User: The target is an Hpt domain protein from Eubacteriales.

Target sequence: MNVEECYTKIGGSYATAVRLFKTDERIIKYFKIMQKDTNLDVLCKALEQNDYETAFCAAHTLKGLALNMQFTALADEVSALTELLRPREANVNIMPLLSKTKQTYQTTLSYIDTCLESTERRSCCEYER

Starting minibinder: QRRFDSDGEYRIESENGSVLSVRRDEEDTYFYIRPDPDDPESAPLFYYPGAKSSTFFELFAAIIRDNAEDYGISMEEVEEALEEL

The predicted pose of the binder on its target:
């Protein structure tokens, strides 16, 4: 799976991403950094503990990640979730939107992982031949 | 030298004519790098939500550094702008 296919699967904009970042190689560099993100775990744990301040901060950070990377589907969902959390208090709509956002985030990282594995496999085969 | 549109709150103009602009509202910070300061659509826009995560800052800084390099903004100017965060 190349970078363009990955953006299509994620529900993001490859056209915008390549215009901003210029090359697939830069996007791959950013994908590797994205793999280390723990903000979804922080968000989910905070909500289990009714820690709405921590939950807001984690959601706000995820919004920034999605916007900068041009993950449009994730950005839309996590932006809405950030607004629900901004008052730092319980809201009946938080958990349904969290569930959707969690699915979109996990799918996004799964496609990133597949894309990175494909890139490493091509490199490895080239050298070993 | 100010060549940026009216939305910027804080600007650094490089000797090359490129503009790095930082705009802030409630809890959001936006970075604009404009190679043509008279055309706001010619520039990338990046979003910094006051990140609490070193992984997020690593990603954001990599993106800003790579983009600023393309437009001739010095690493000193980039680091100064990042220090405002």
């Amino acid at each position: 799976m190349n970078v363009e296919e990955c953006y299509t699967k994620i529900g993001g904009s490859y056209a915008t991403a390549v215009r901003l970042f210029k090359t697939d190689e830069r996007i791959i560099k950013y994908f590797k950094i994205m793999q280390k993100d723990t903000n979804l775990d922080v968000l989910c744990k905070a909500l289990e503990q009714n820690d709405y301040e921590t939950a807001f901060c984690a959601a706000h950070t995820l919004k920034g990640l999605a916007l900068n990377m041009q993950f449009t589907a994730l950005a839309d969902e996590v932006s809405a979730l950030t607004e629900l959390l901004r008052p730092r208090e319980a809201n009946v709509n938080i958990m349904p939107l969290l569930s959707k956002t969690k699915q979109t985030y996990q799918t996004t990282l799964s496609y990133i992982d597949t894309c990175l594995e494909s890139t490493e496999r091509r490199s490895c085969c080239e050298y070993e031949r | 030298q100010r060549r940026f549109d009216s939305d910027g709150e804080y600007r650094i103009e490089s000797e090359n004519g490129s503009v790095l602009s930082v705009r802030r509202d409630e809890e959001d910070t936006y970075f604009y790098i404009r190679p043509d300061p008279d055309d706001p659509e010619s520039a990338p826009l990046f979003y910094y939500p006051g990140a609490k995560s070193s992984t997020f800052f690593e990603l954001f800084a990599a993106i800003i550094r790579d983009n600023a390099e393309d437009y001739g903004i010095s690493m000193e100017e980039v680091e100064e702008a990042l220090e405002e965060l």

Expert: Every structure and outcome here comes from computational prediction, not from measurement.

User: What does the binder variant E27N/S53N do?

Expert: The binder's loop residue E27 rests against target F56 and forms salt bridges with R86 and R88, while S53, also in a loop, grazes target N39. The pair is predicted to be neutral, so the starting design remains the incumbent. Neither asparagine makes much contact, and the pose shifts: binder Y47 leaves target L67 and N68, while binder E41 pairs with target R19. The gains may offset the losses.

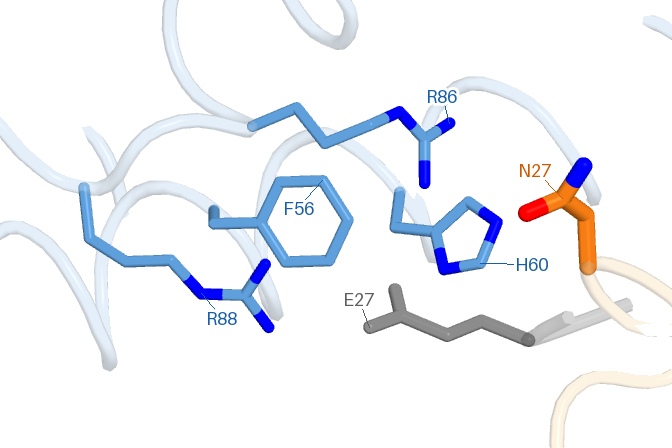
E27N, with the old side chain gray, the new one orange, and target F56, H60, R86 and R88 blue. Throughout, dashed lines are the polar contacts of just the one model drawn; some don't hold up in repeat predictions, and the text doesn't count them.

User: What about F56W, in the binder's helix?

Expert: The phenylalanine lies against target T61, G64 and L65. Predicted binding is unchanged. Tryptophan reaches further, to target M34, N39 and L62, and hydrogen-bonds to D37, but this wider coverage apparently adds little.

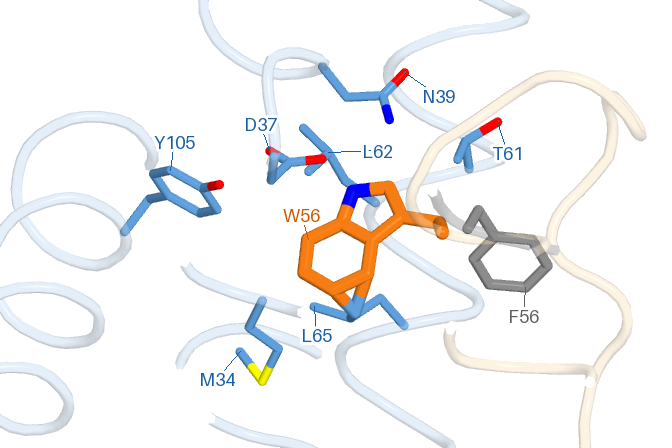
F56W among target M34, D37, N39, T61, L62 and L65.

User: And F46H?

Expert: F46, on the binder's fourth strand, contacts target F21. This swap is predicted to be neutral. Histidine instead meets target L67 and makes a backbone hydrogen bond to N68, contacts that binder Y47 gives up, so one neighbour seems to stand in for the other.

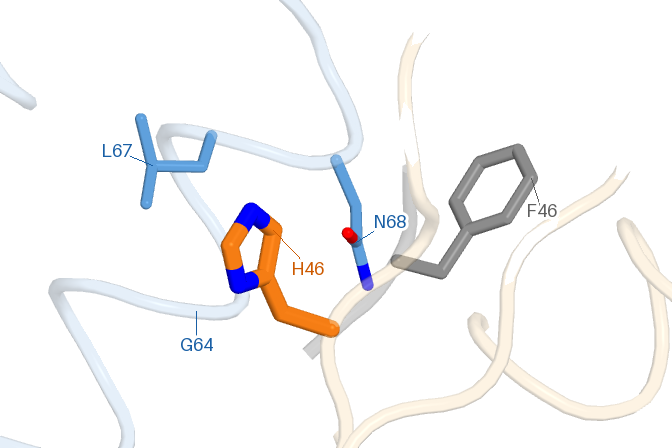
F46H near target G64, L67 and N68, with the old binder laid onto the new pose.

User: How does I63Y fare?

Expert: The helix residue I63 nestles against target F21 and Y30. The modelled interface deteriorates, and isoleucine stays. Tyrosine keeps the F21 contact but loses Y30, which suggests that a large polar ring fits this aromatic patch less well.

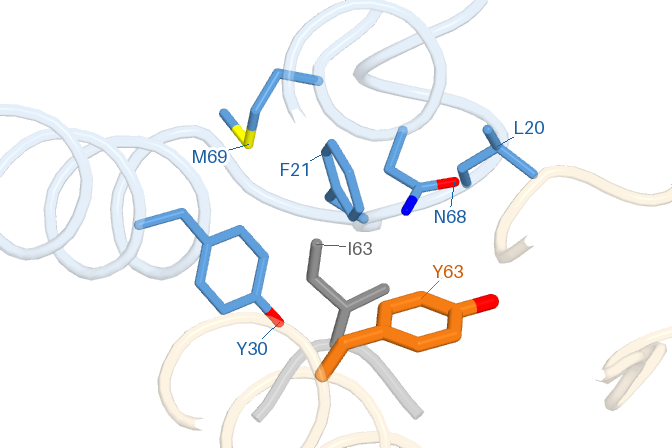
I63Y with target L20, F21, Y30, N68 and M69.

User: What happens with E27Y?

Expert: The glutamate touches target F56 and pairs with R86 and R88. Predicted binding is unchanged. Tyrosine only brushes target H60 and the two arginines, so those salt bridges appear dispensable.

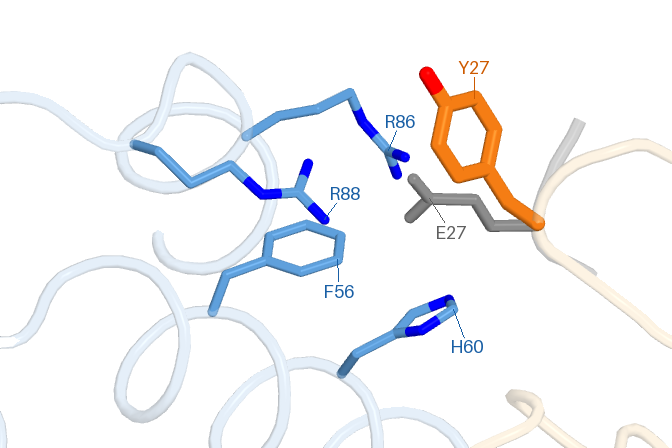
E27Y beside target F56, H60, R86 and R88.

User: And L59Y?

Expert: From the helix, L59 contacts target Y30, I33, L65 and M69. The variant is predicted to be neutral. Tyrosine loses Y30, keeps the others and hydrogen-bonds to the backbone of target L65, plausibly an even trade.

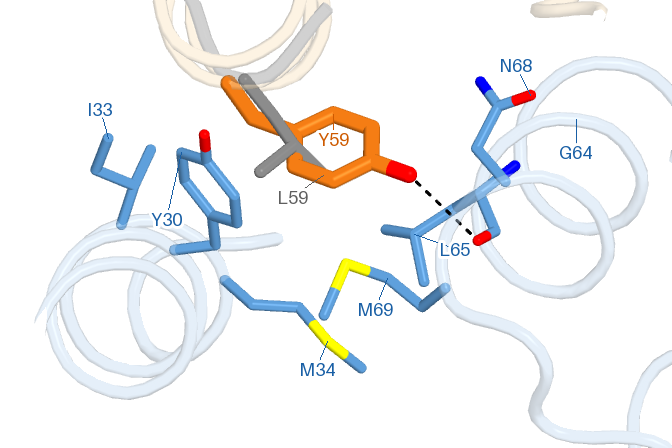
L59Y among target Y30, I33, L65 and M69.

User: What does D5N/I64L do?

Expert: Neither the binder's loop residue D5 nor its helix residue I64 has a lasting contact with the target. The modelled interface holds steady. The replacements also stay clear, which probably explains the result.

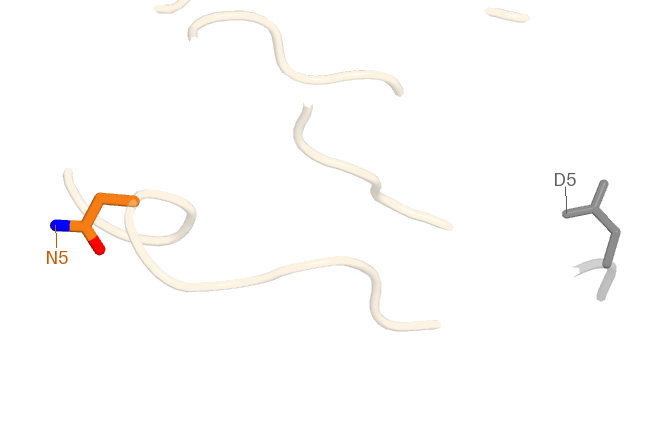
D5N, with the old binder laid onto the new pose and no target residue close enough to draw.

User: How about E26Y?

Expert: E26 sits in a binder loop without a consistent target partner. Predicted binding is unchanged, and the starting design is still the incumbent. Tyrosine skims target R86, likely too lightly to matter.

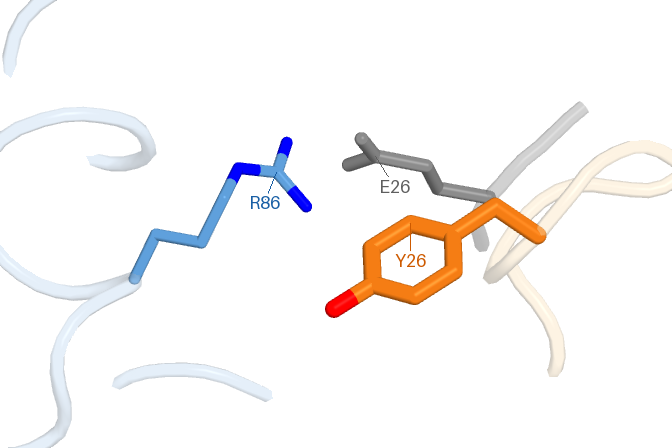
E26Y near target R86.

User: What comes of A51H/S54E?

Expert: The loop residue A51 just reaches target T61, while S54, in the binder's helix, has no regular partner. Predicted binding is improved, and this variant becomes the incumbent. H51 settles against target C57 and H60 and hydrogen-bonds to H60, although binder E27 loses target F56 and R88, and binder P49 loses its backbone bond to H60. Histidine offers both a flat ring and polar nitrogens, and E54 stays off the target, so H51 is the likelier contributor, but neither swap is tested alone.

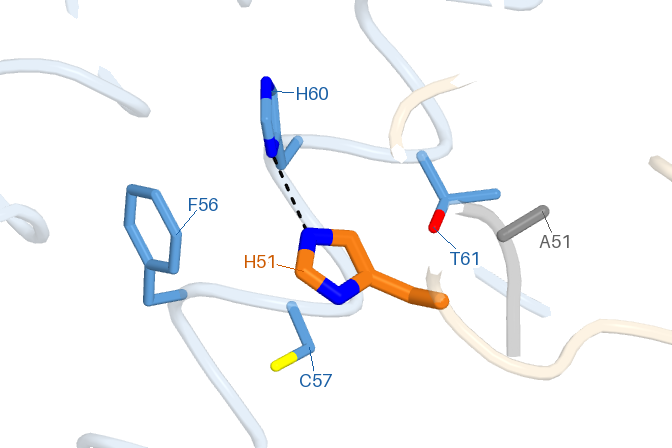
A51H with target F56, C57, H60 and T61.

User: On that incumbent, what does Y47L/F56Y do?

Expert: Y47, on the fourth strand, lies against target L67 and makes a backbone hydrogen bond to N68; binder F56 covers target T61, G64 and L65. The pair is predicted to be deleterious and is dropped. L47 merely leans on target N68, binder Y48 takes over the old Y47 contacts, and Y56 misses target G64. Either swap could be responsible.

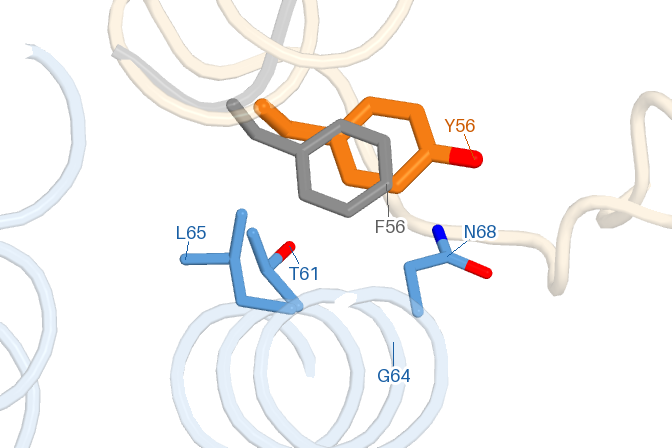
F56Y beside target T61, G64, L65 and N68.

User: And Y47I/I63V?

Expert: Y47 engages target L67 and N68, and I63 meets target F21 and Y30. Predicted binding is reduced. V63 retains both partners, whereas I47 keeps the backbone bond to N68 but loses L67. That points tentatively to position 47.

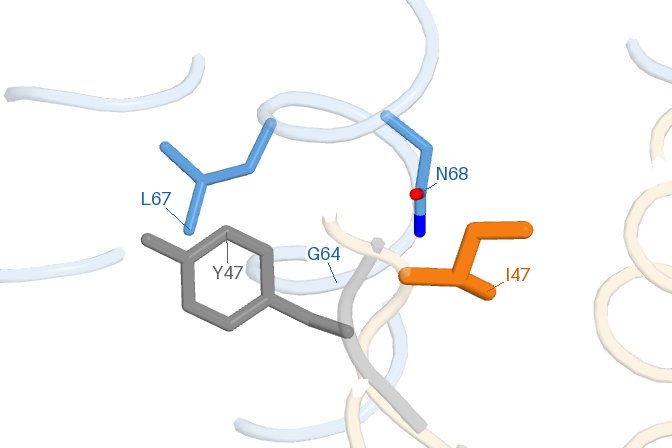
Y47I near target G64, L67 and N68.

User: What about Y47I alone?

Expert: This replaces the same tyrosine at target L67 and N68 while sparing binder I63. The modelled interface deteriorates, so Y47 stays. Isoleucine hardly reaches N68, binder Y48 moves in, and binder P49, T55 and F56 each lose packing. Tyrosine may help seat the strand in a way that smaller aliphatic side chains cannot. Its direct contacts are an incomplete explanation, since earlier neutral variants also lose them.

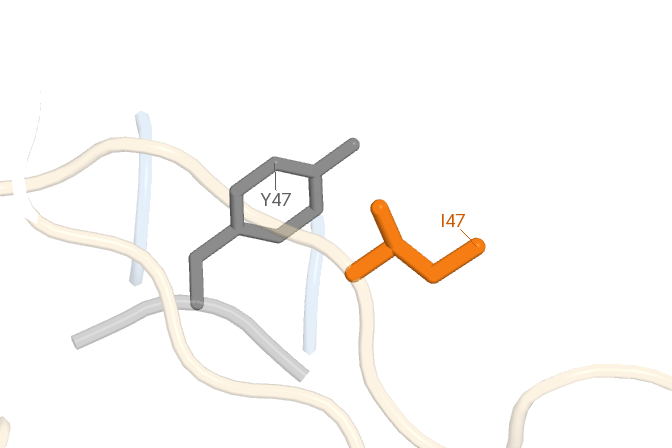
Y47I, with the old binder laid onto the new pose and no target residue within drawing range.

User: How does D66Q fare?

Expert: The helix residue D66 touches target R26, forms a salt bridge with K29 and hydrogen-bonds to Y30. The swap is predicted to be neutral. Glutamine keeps only the R26 contact, suggesting that the charge is not essential here.

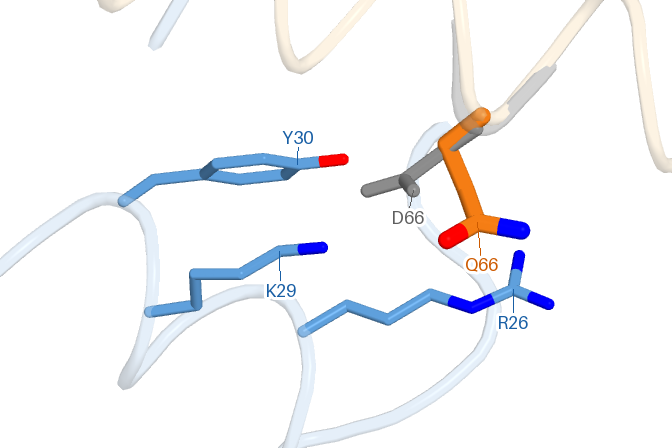
D66Q with target R26, K29 and Y30.

User: And D66M/Y71W?

Expert: D66 has those same partners, and Y71, further along the helix, hydrogen-bonds to target K22. Predicted binding is greatly reduced, and the incumbent stands. M66 lies against target K29 and Y30, W71 meets target L20, and binder A62 loses target Y30. Exchanging polar bonds for hydrophobic bulk may suit this basic patch poorly, though the effect cannot be assigned to either swap.

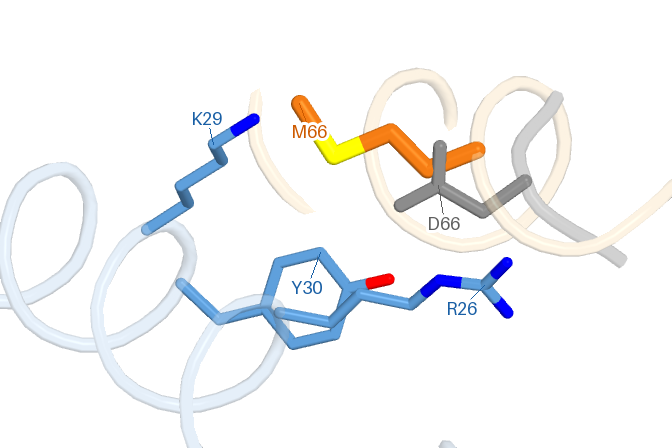
D66M beside target R26, K29 and Y30.

User: What does F56A do?

Expert: The binder's ring covers target T61, G64 and L65. Predicted binding is unchanged. Alanine scarcely reaches T61 and L65, but binder T55 gains contact with target L65 and a hydrogen bond to D37, perhaps compensating. With tryptophan also tolerated, size seems to matter little here.

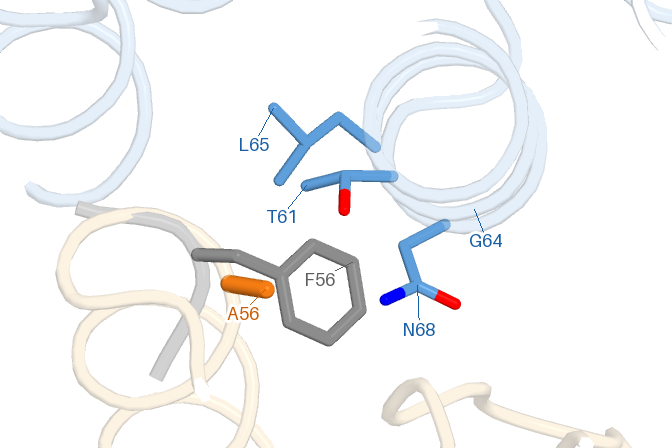
F56A near target T61, G64, L65 and N68.

User: How about P44M?

Expert: P44, on the fourth strand, rests against target L20. The modelled interface improves greatly, making this variant the incumbent. Methionine contacts the same L20, and binder P49 gains target T61, which hardly explains so large an effect. A flexible hydrophobic chain may fit the leucine better, or removing proline may relax the strand.

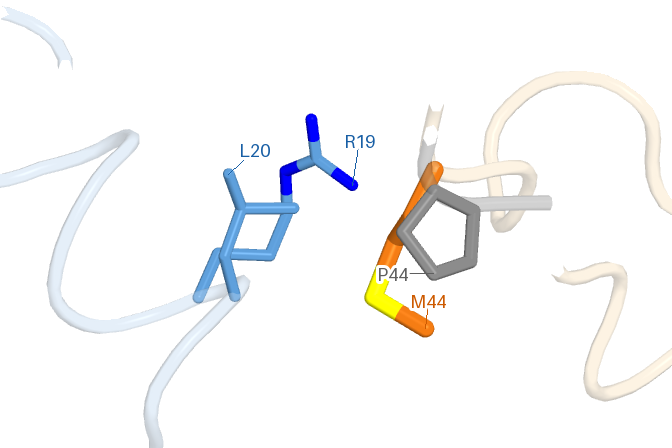
P44M with target R19 and L20.

User: And S53D?

Expert: In the incumbent, this loop serine hydrogen-bonds to target N39. The swap is predicted to be neutral and is not kept. Aspartate preserves the bond but sits near the like charge of target D37, and binder T55 loses its contact with D37 and its bond to the target's K36 backbone. Any repulsion appears tolerable.

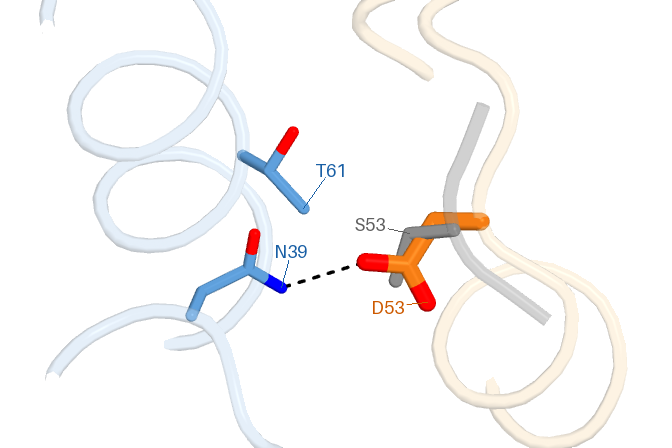
S53D near target N39 and T61.

User: Which design comes out best, and what does this target want from a binder?

Expert: The best carries P44M/A51H/S54E. Its predicted binding is greatly improved over the start, and its interface is modelled with confidence.

Final sequence: QRRFDSDGEYRIESENGSVLSVRRDEEDTYFYIRPDPDDPESAMLFYYPGHKSETFFELFAAIIRDNAEDYGISMEEVEEALEEL

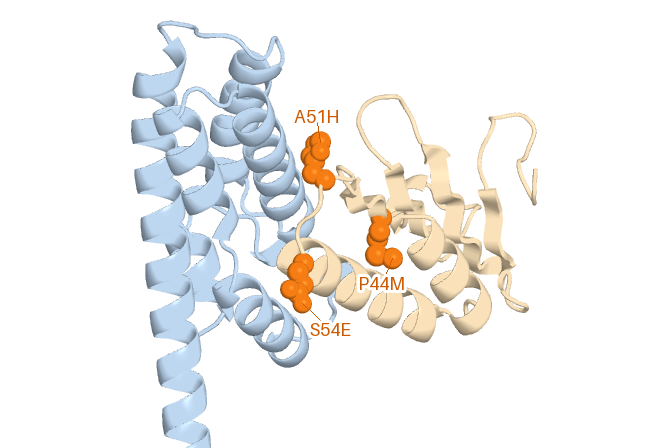
The whole final complex, target pale blue and binder pale orange, with the P44M/A51H/S54E side chains as orange spheres.

On the binder's strand, the predictions favor methionine at 44 against target L20 and tyrosine at 47 beside target L67 and N68. In the following loop they favor histidine at 51 against target C57 and H60, tested only together with E54. Along the helix they favor a compact hydrophobic residue at 63 against target F21 and Y30, and polar groups at 66 and 71 facing target K22, R26 and K29.

Binder positions 27, 46, 53, 56 and 59 touch the target but accept some swaps without predicted gain or loss, so extra contacts alone are a poor guide. The predictions argue against a branched aliphatic residue at 47, tyrosine at 63, and the hydrophobic pair D66M/Y71W.